# Side-chain edits in a helical minibinder against YabA

A long helical surface that mixes hydrophobic, polar and charged side chains poses a problem of alignment: a binder must cover the nonpolar patches while giving nearby charges compatible neighbours. The target here is the DNA replication initiation control protein YabA from Limosilactobacillus, and the binder has 78 residues in two helices. All structures and outcomes are computed, and no affinity measurement supports them.

Target sequence: MFANQRAKLATLKNQVLALKTSTAQLAQNTKRLQTEVAHLSPVVSDLQAEVSRFQTKIAPHVEKIQAVLKTVQERQQ

Starting binder: MSEEEKEELREELEEILEFVEEAREKADEAAAEVLEALKRSDSKIPAERKRAIIEILVLILSDTDRAHRLVVEMLKEL

The predicted pose of the binder on its target:
Amino acid sequence: MFANQRAKLATLKNQVLALKTSTAQLAQNTKRLQTEVAHLSPVVSDLQAEVSRFQTKIAPHVEKIQAVLKTVQERQQ
Amino acid sequence: MSEEEKEELREELEEILEFVEEAREKADEAAAEVLEALKRSDSKIPAERKRAIIEILVLILSDTDRAHRLVVEMLKEL
Repeated sequence: MFANQRAKLATLKNQVLALKTSTAQLAQNTKRLQTEVAHLSPVVSDLQAEVSRFQTKIAPHVEKIQAVLKTVQERQQ
Repeated sequence: MSEEEKEELREELEEILEFVEEAREKADEAAAEVLEALKRSDSKIPAERKRAIIEILVLILSDTDRAHRLVVEMLKEL
């Protein structure tokens, strides 16, 4: 009858994992962008600078999200 | 889950929402700047690399959007 609470916990755990995955994909794709641009010649330095600035803007937010999610996951254990 | 644990989780998800919203805003701004730089360098970049850069930008924006939707959904159901 009250399997509801167990189902809600499983759903929450899956949602936390999905959020962790999306955040990791963001970090990975930002790194991929930097890699794709890093092999270009200096003649495209304007593009390289903009991609570097992009990574700098995103990385702190990714790190903060990952830190909070780590705490949430540890409490779920 | 106790009411204390639910409230602690709510506060954490609200903090994550704030970071995700800021990340989305910054990603939108930076993607526009990268696209403008890509346009200025268009003739100097092989077509396949340009396409890969655009595809990765789309994935980045999709990643932030998905993270935002997940956090909003979790807060609604909590």

Each candidate edits the running best, initially the starting binder. Edited positions always belong to the binder.

## Candidate 1

Leu59 to Tyr, Met74 to Leu and Glu77 to Asp, all in the second helix, give a predicted loss. Tyr59 only grazes target Asn29, and Leu74 trades target Leu19 for Val16. The shorter Asp77 loses the hydrogen bond to target Gln15, so insufficient reach may contribute.

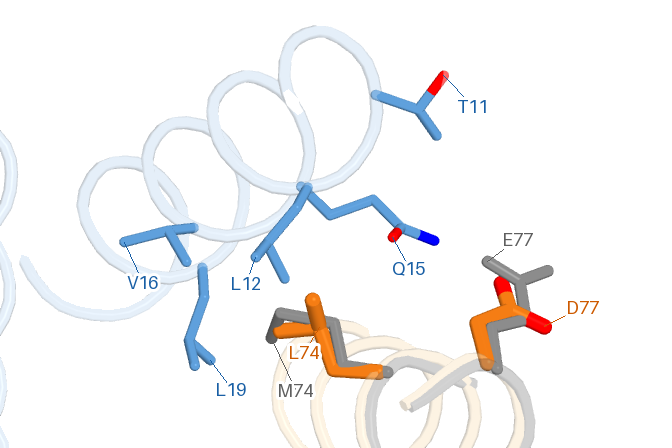
Met74 to Leu and Glu77 to Asp near target Gln15, Val16 and Leu19, with old side chains gray, new ones orange and target residues blue. Each close-up shows one of several predicted models, with close polar atoms joined by dashes; the discussion ignores those that don't recur across predictions.

## Candidate 2

With Leu9 to Val and Val20 to Tyr in the first helix, the prediction is essentially unchanged, and neither edit is kept. Val9 gives up packing against target Leu12 and Val72. Tyr20 leaves target Ile65 for Leu19 and a hydrogen bond to Thr23, possibly compensating.

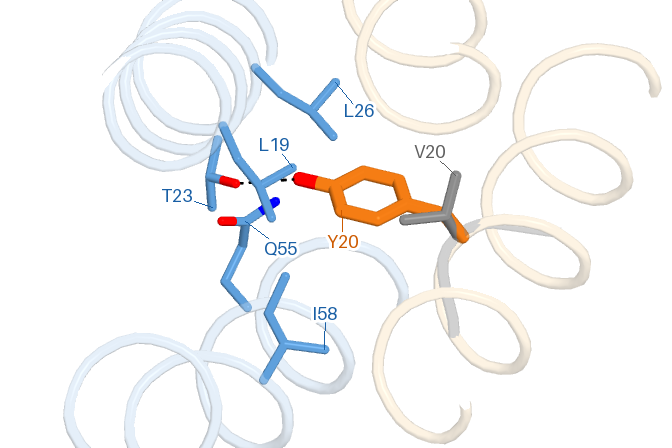
Val20 to Tyr near target Leu19 and Thr23, with the old binder superposed on the new pose.

## Candidate 3

Ile53 to Phe and Thr64 to Ala score level with the running best and are set aside. The larger Phe53 retains target Leu33 and Val37 while reaching Glu36, Leu40 and Leu47. Ala64 loses target Leu26, which may cancel any benefit.

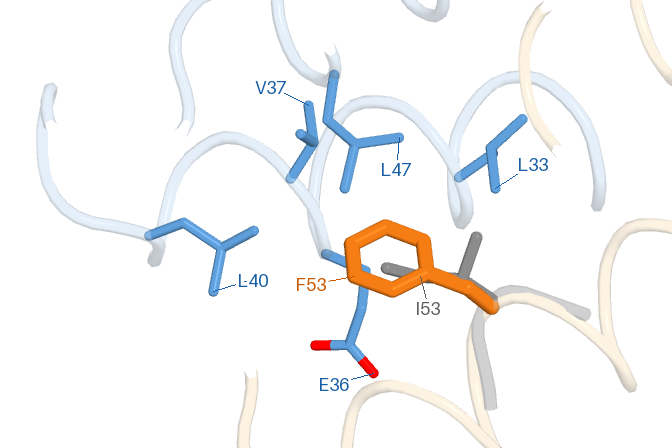
Ile53 to Phe among target Leu33, Glu36, Val37, Leu40 and Leu47.

## Candidate 4

Glu15 to Met and Glu22 to Arg bring a predicted gain, and both carry forward. Met15 packs against target Val68, which the glutamate only brushed, while Arg22 stays against target His61. A nonpolar chain plausibly suits the valine better, although neither edit is isolated.

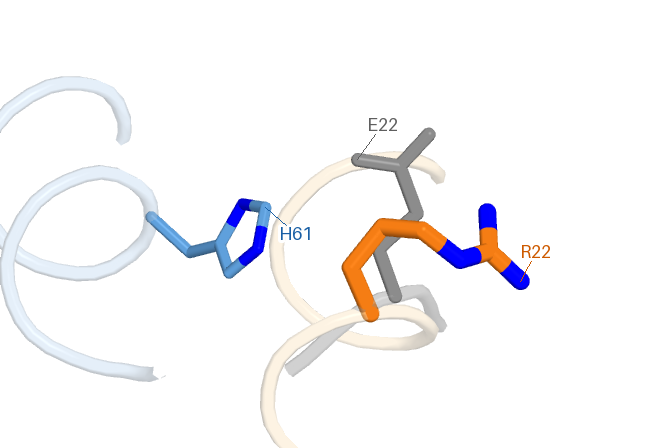
Glu22 to Arg beside target His61.

## Candidate 5

Glu12 to Asp and Arg49 to Lys make no appreciable predicted difference and are not adopted. Both preserve charge. Asp12 keeps the salt bridge to target Arg75, and Lys49 keeps the one to target Glu36, suggesting that these pairings tolerate shorter side chains.

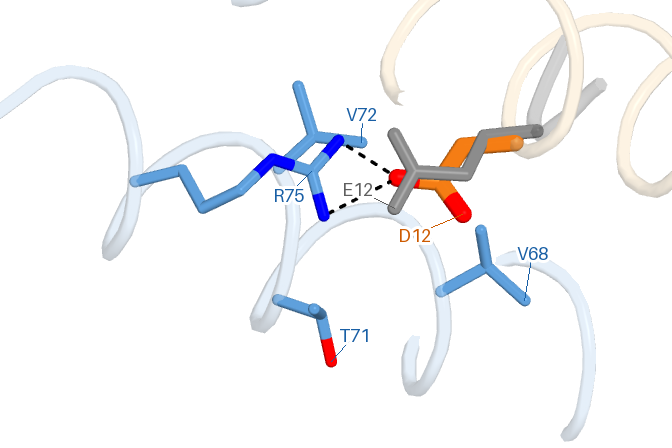
Glu12 to Asp near target Val68, Val72 and Arg75.

## Candidate 6

The candidate with Ile56 to Met, Leu59 to Glu and Glu77 to Pro scores below the running best. Glu59 gains a salt bridge to target Arg32, but both it and Met56 leave target Asn29. Pro77 loses the hydrogen bond to target Gln15 and, lacking a backbone NH, may disturb the helix end.

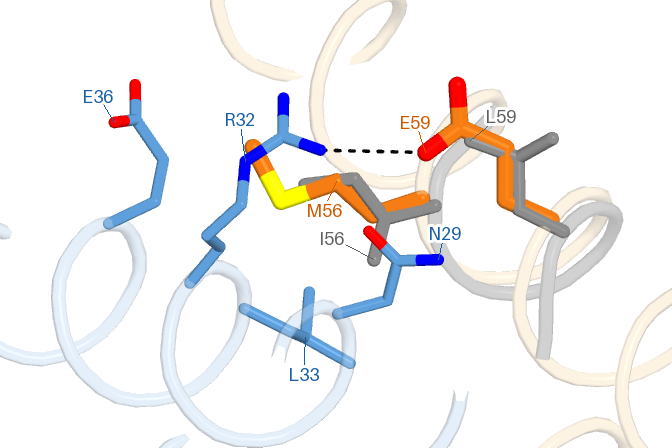
Ile56 to Met and Leu59 to Glu near target Asn29, Arg32, Leu33 and Glu36.

## Candidate 7

Ile56 to Val, Arg66 to Leu and Leu70 to Ala leave the prediction about where it was and are dropped. Val56 still meets target Asn29, Arg32 and Leu33, and Ala70 still meets target Ala18 and Leu19. Position 66 remains marginal to target Ser22. The smaller side chains apparently preserve enough packing.

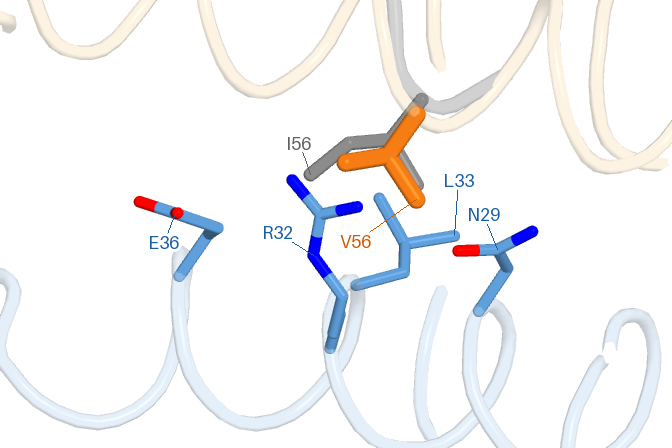
Ile56 to Val beside target Asn29, Arg32, Leu33 and Glu36.

## Candidate 8

A predicted loss follows Glu8 to Asn, Arg22 to Tyr and Asp63 to Phe. Neutral Asn8 forfeits the salt bridge to target Arg75. Phe63 cannot reproduce the aspartate's hydrogen bonds to target Asn29 and the Leu26 backbone. These losses probably outweigh the new packing of Tyr22 against target Lys57.

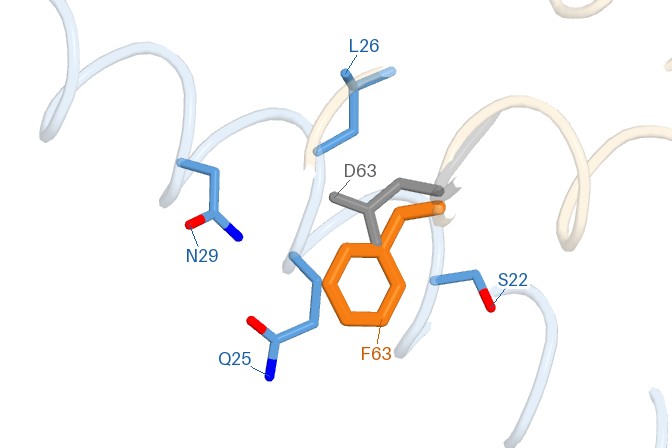
Asp63 to Phe near target Ser22, Gln25, Leu26 and Asn29.

## Candidate 9

Phe19 to Glu and Arg66 to Thr produce a large predicted gain and enter the running best. The pose shifts. Whereas Phe19 lay against target Lys64 and Ile65, Glu19 forms a salt bridge with target Arg53 and packs against Phe54, Lys57 and Ile58. Thr66 settles against target Ser22.

Binder Glu5 now pairs with target Arg75, and binder Glu8 switches from that arginine to target Lys64. The first helix thus sits in a new register along the target. An acid near basic residues may favor this alignment, but the two edits are not tested separately.

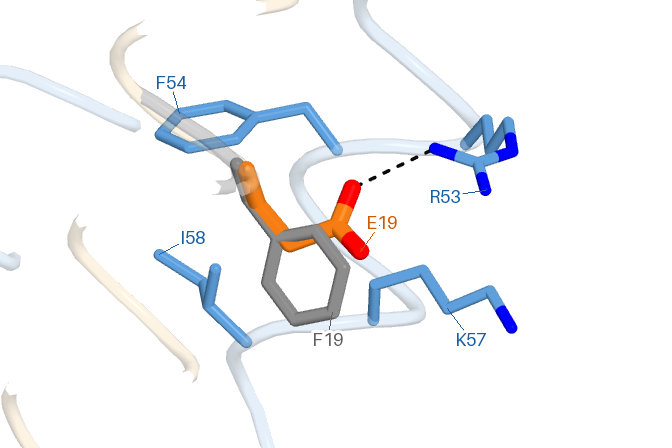
Phe19 to Glu near target Arg53, Phe54, Lys57 and Ile58, with the old binder superposed on the new pose.

## Candidate 10

Glu12 to Asp and Glu77 to Ser score below the running best. In the new register, Glu12 hydrogen-bonds to target His61 and pairs with Lys64, whereas Asp12 returns to target Val68, Val72 and Arg75. Ser77 loses packing against target Leu12. The shortening tolerated in candidate 5 may matter now because position 12 has different partners.

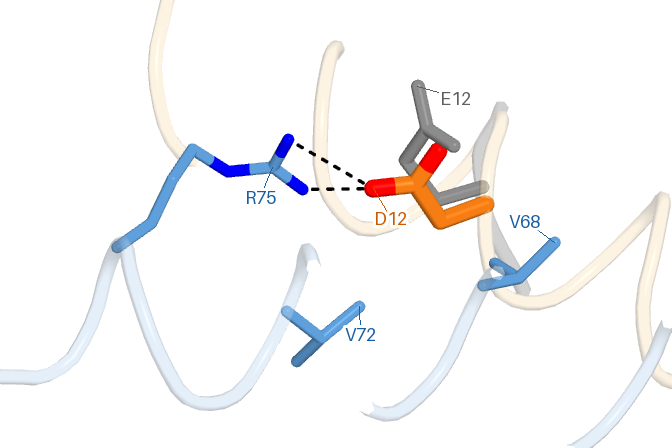
Glu12 to Asp near target Val68, Val72 and Arg75, with the old binder superposed on the new pose.

## Candidate 11

Leu9 to Val, Ile16 to Leu and Lys26 to His yield a predicted loss. The pose moves, and Val9 loses target Ile65 and Val68. Leu16 takes up those residues and Leu69, abandoning the isoleucine's contacts with target Leu19, Ile58 and His61. His26 leaves target Glu50 for Lys57 and His61. This resembles the earlier register, which may explain the decline.

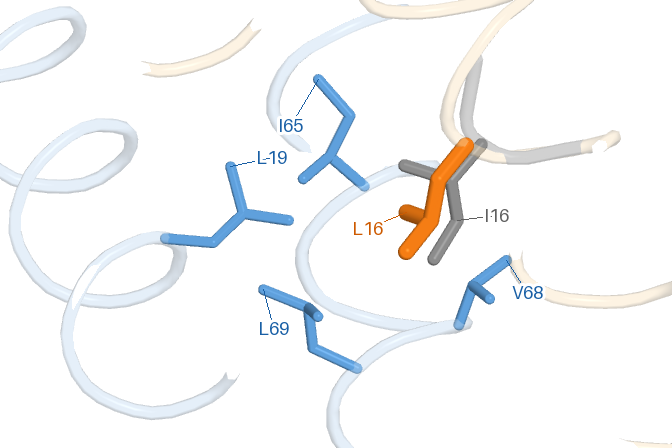
Ile16 to Leu near target Leu19, Ile65, Val68 and Leu69, with the old binder superposed on the new pose.

## Candidate 12

Combining Leu9 to Tyr, Leu13 to Phe and Arg22 to Lys gives a large predicted loss. Both rings leave target Ile65, with Tyr9 moving to target Leu12, Val72 and Arg75, and Phe13 to target Leu12 and Val16. The salt bridges from binder position 22 to target Glu50 and binder Glu19 to target Arg53 disappear. The rings may be too bulky for the favored alignment.

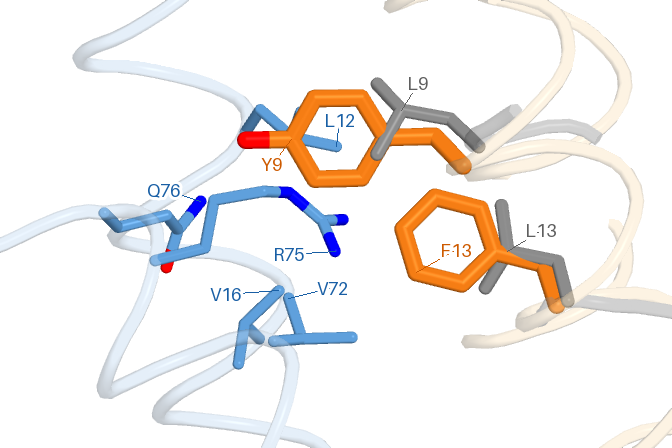
Leu9 to Tyr and Leu13 to Phe near target Leu12, Val16, Val72 and Arg75, with the old binder superposed on the new pose.

## Candidate 13

With Arg22 to Glu and Leu78 to Val, the design scores below the running best. Terminal Val78 gains packing against target Leu12, but position 22 exchanges its salt bridge with target Glu50 for a close approach of like charges. That repulsion is a likely cause, even though Arg22 has its own like-charged neighbour in target Arg53.

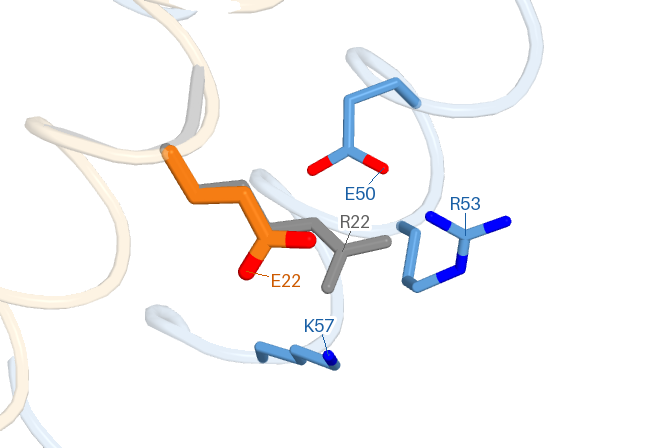
Arg22 to Glu near target Glu50, Arg53 and Lys57.

## Candidate 14

Ala23 to Val, Asp63 to Asn and Glu77 to Leu deliver a predicted gain, and all are retained. Val23 extends its packing from target Phe54 to Leu26 and Val51. Asn63 preserves the aspartate's hydrogen bonds and adds one to target Gln25, while its backbone bonds to target Ser22. Leu77 packs against target Thr11 and Leu12, with a backbone hydrogen bond to target Lys8. Any of these could contribute.

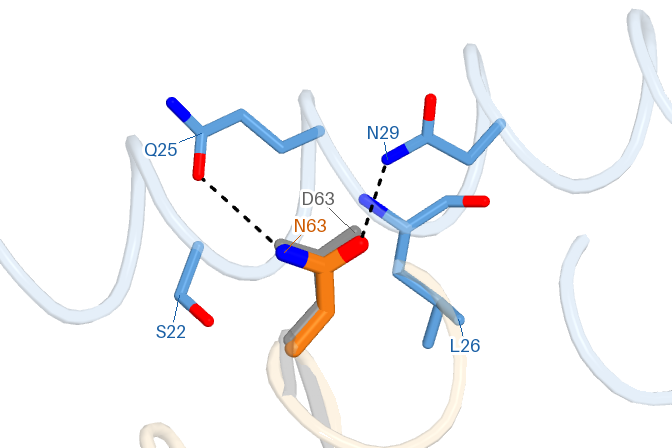
Asp63 to Asn among target Ser22, Gln25, Leu26 and Asn29.

## Candidate 15

Ala27 to Val and Ile60 to Val amount to a predicted tie and are not kept. Val27 stays at the edge of the interface, and the shorter Val60 holds target Leu26 and Asn29 but releases Thr30 and Leu33. The contacts do not clearly explain why this costs so little.

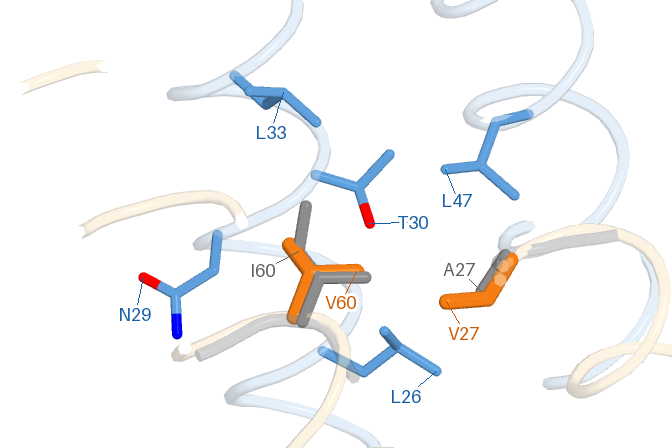
Ile60 to Val and Ala27 to Val near target Leu26, Asn29, Thr30, Leu33 and Leu47.

## Candidate 16

Glu5 to Gly, Glu19 to Asp and Val23 to Ile result in a large predicted loss. Gly5 removes the salt bridge to target Arg75 and may loosen the helix. Asp19 pairs with target Lys57 in place of Arg53 and loses Ile58, while Ile23 trades target Leu26 for Glu50. The share of each edit is unresolved.

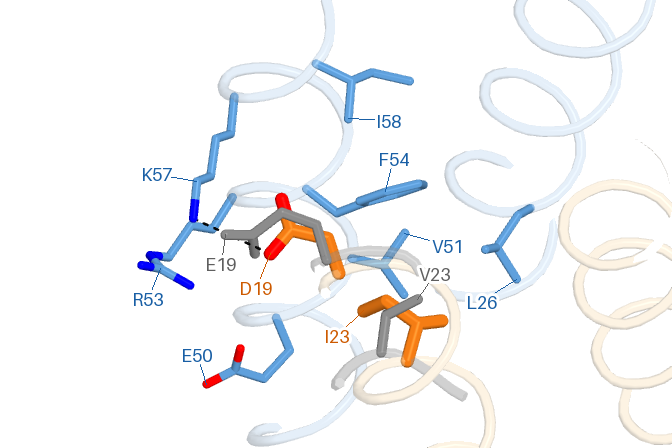
Val23 to Ile and Glu19 to Asp near target Leu26, Glu50, Val51, Arg53, Phe54, Lys57 and Ile58.

## The final design

Candidate 14 is the overall best, scoring far above the start with a confidently predicted interface. It carries the new residues Met15, Glu19, Arg22, Val23, Asn63, Thr66 and Leu77.

Final binder: MSEEEKEELREELEMILEEVERVREKADEAAAEVLEALKRSDSKIPAERKRAIIEILVLILSNTDTAHRLVVEMLKLL

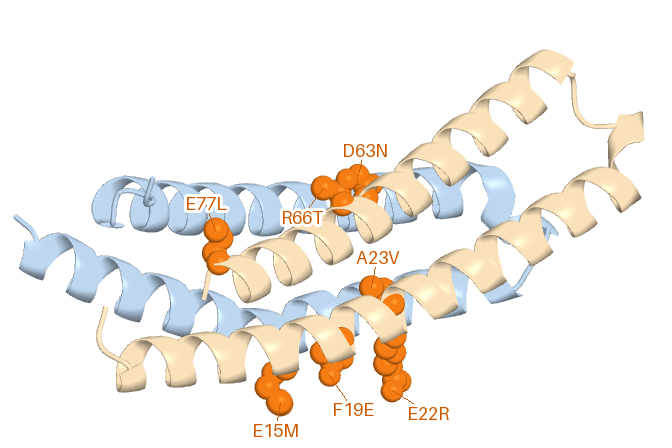
The final complex, with the target pale blue, the binder pale orange and side chains that differ from the start as orange spheres.

## What the target wants from a binder

Along the first helix, the predictions favor aligned charges: binder Glu5, Glu8 and Glu19 opposite target Arg75, Lys64 and Arg53, with binder Arg22 opposite target Glu50 and binder Glu12 reaching target His61. Between these, they favor aliphatic residues, with binder Leu9 and Leu13 on target Ile65, binder Ile16 on target Leu19 and Ile58, and binder Val23 on target Leu26, Val51 and Phe54.

Along the second helix, they favor a base at position 49 for target Glu36 and a small hydrogen-bonding residue at 63 for target Gln25 and Asn29. Nonpolar residues at 56 and 60 cover the region around target Leu33, and those at 70, 74 and 77 cover target Leu12 to Leu19. Positions 56, 60 and 70 appear to tolerate smaller side chains.

Because the edits come in groups, the cautions are inferences. The predictions disfavor aromatic rings at binder positions 9, 13 and 63, an acid at 22, glycine at 5, aspartate or proline at 77 and, in the final register, shorter acids at 12 and 19.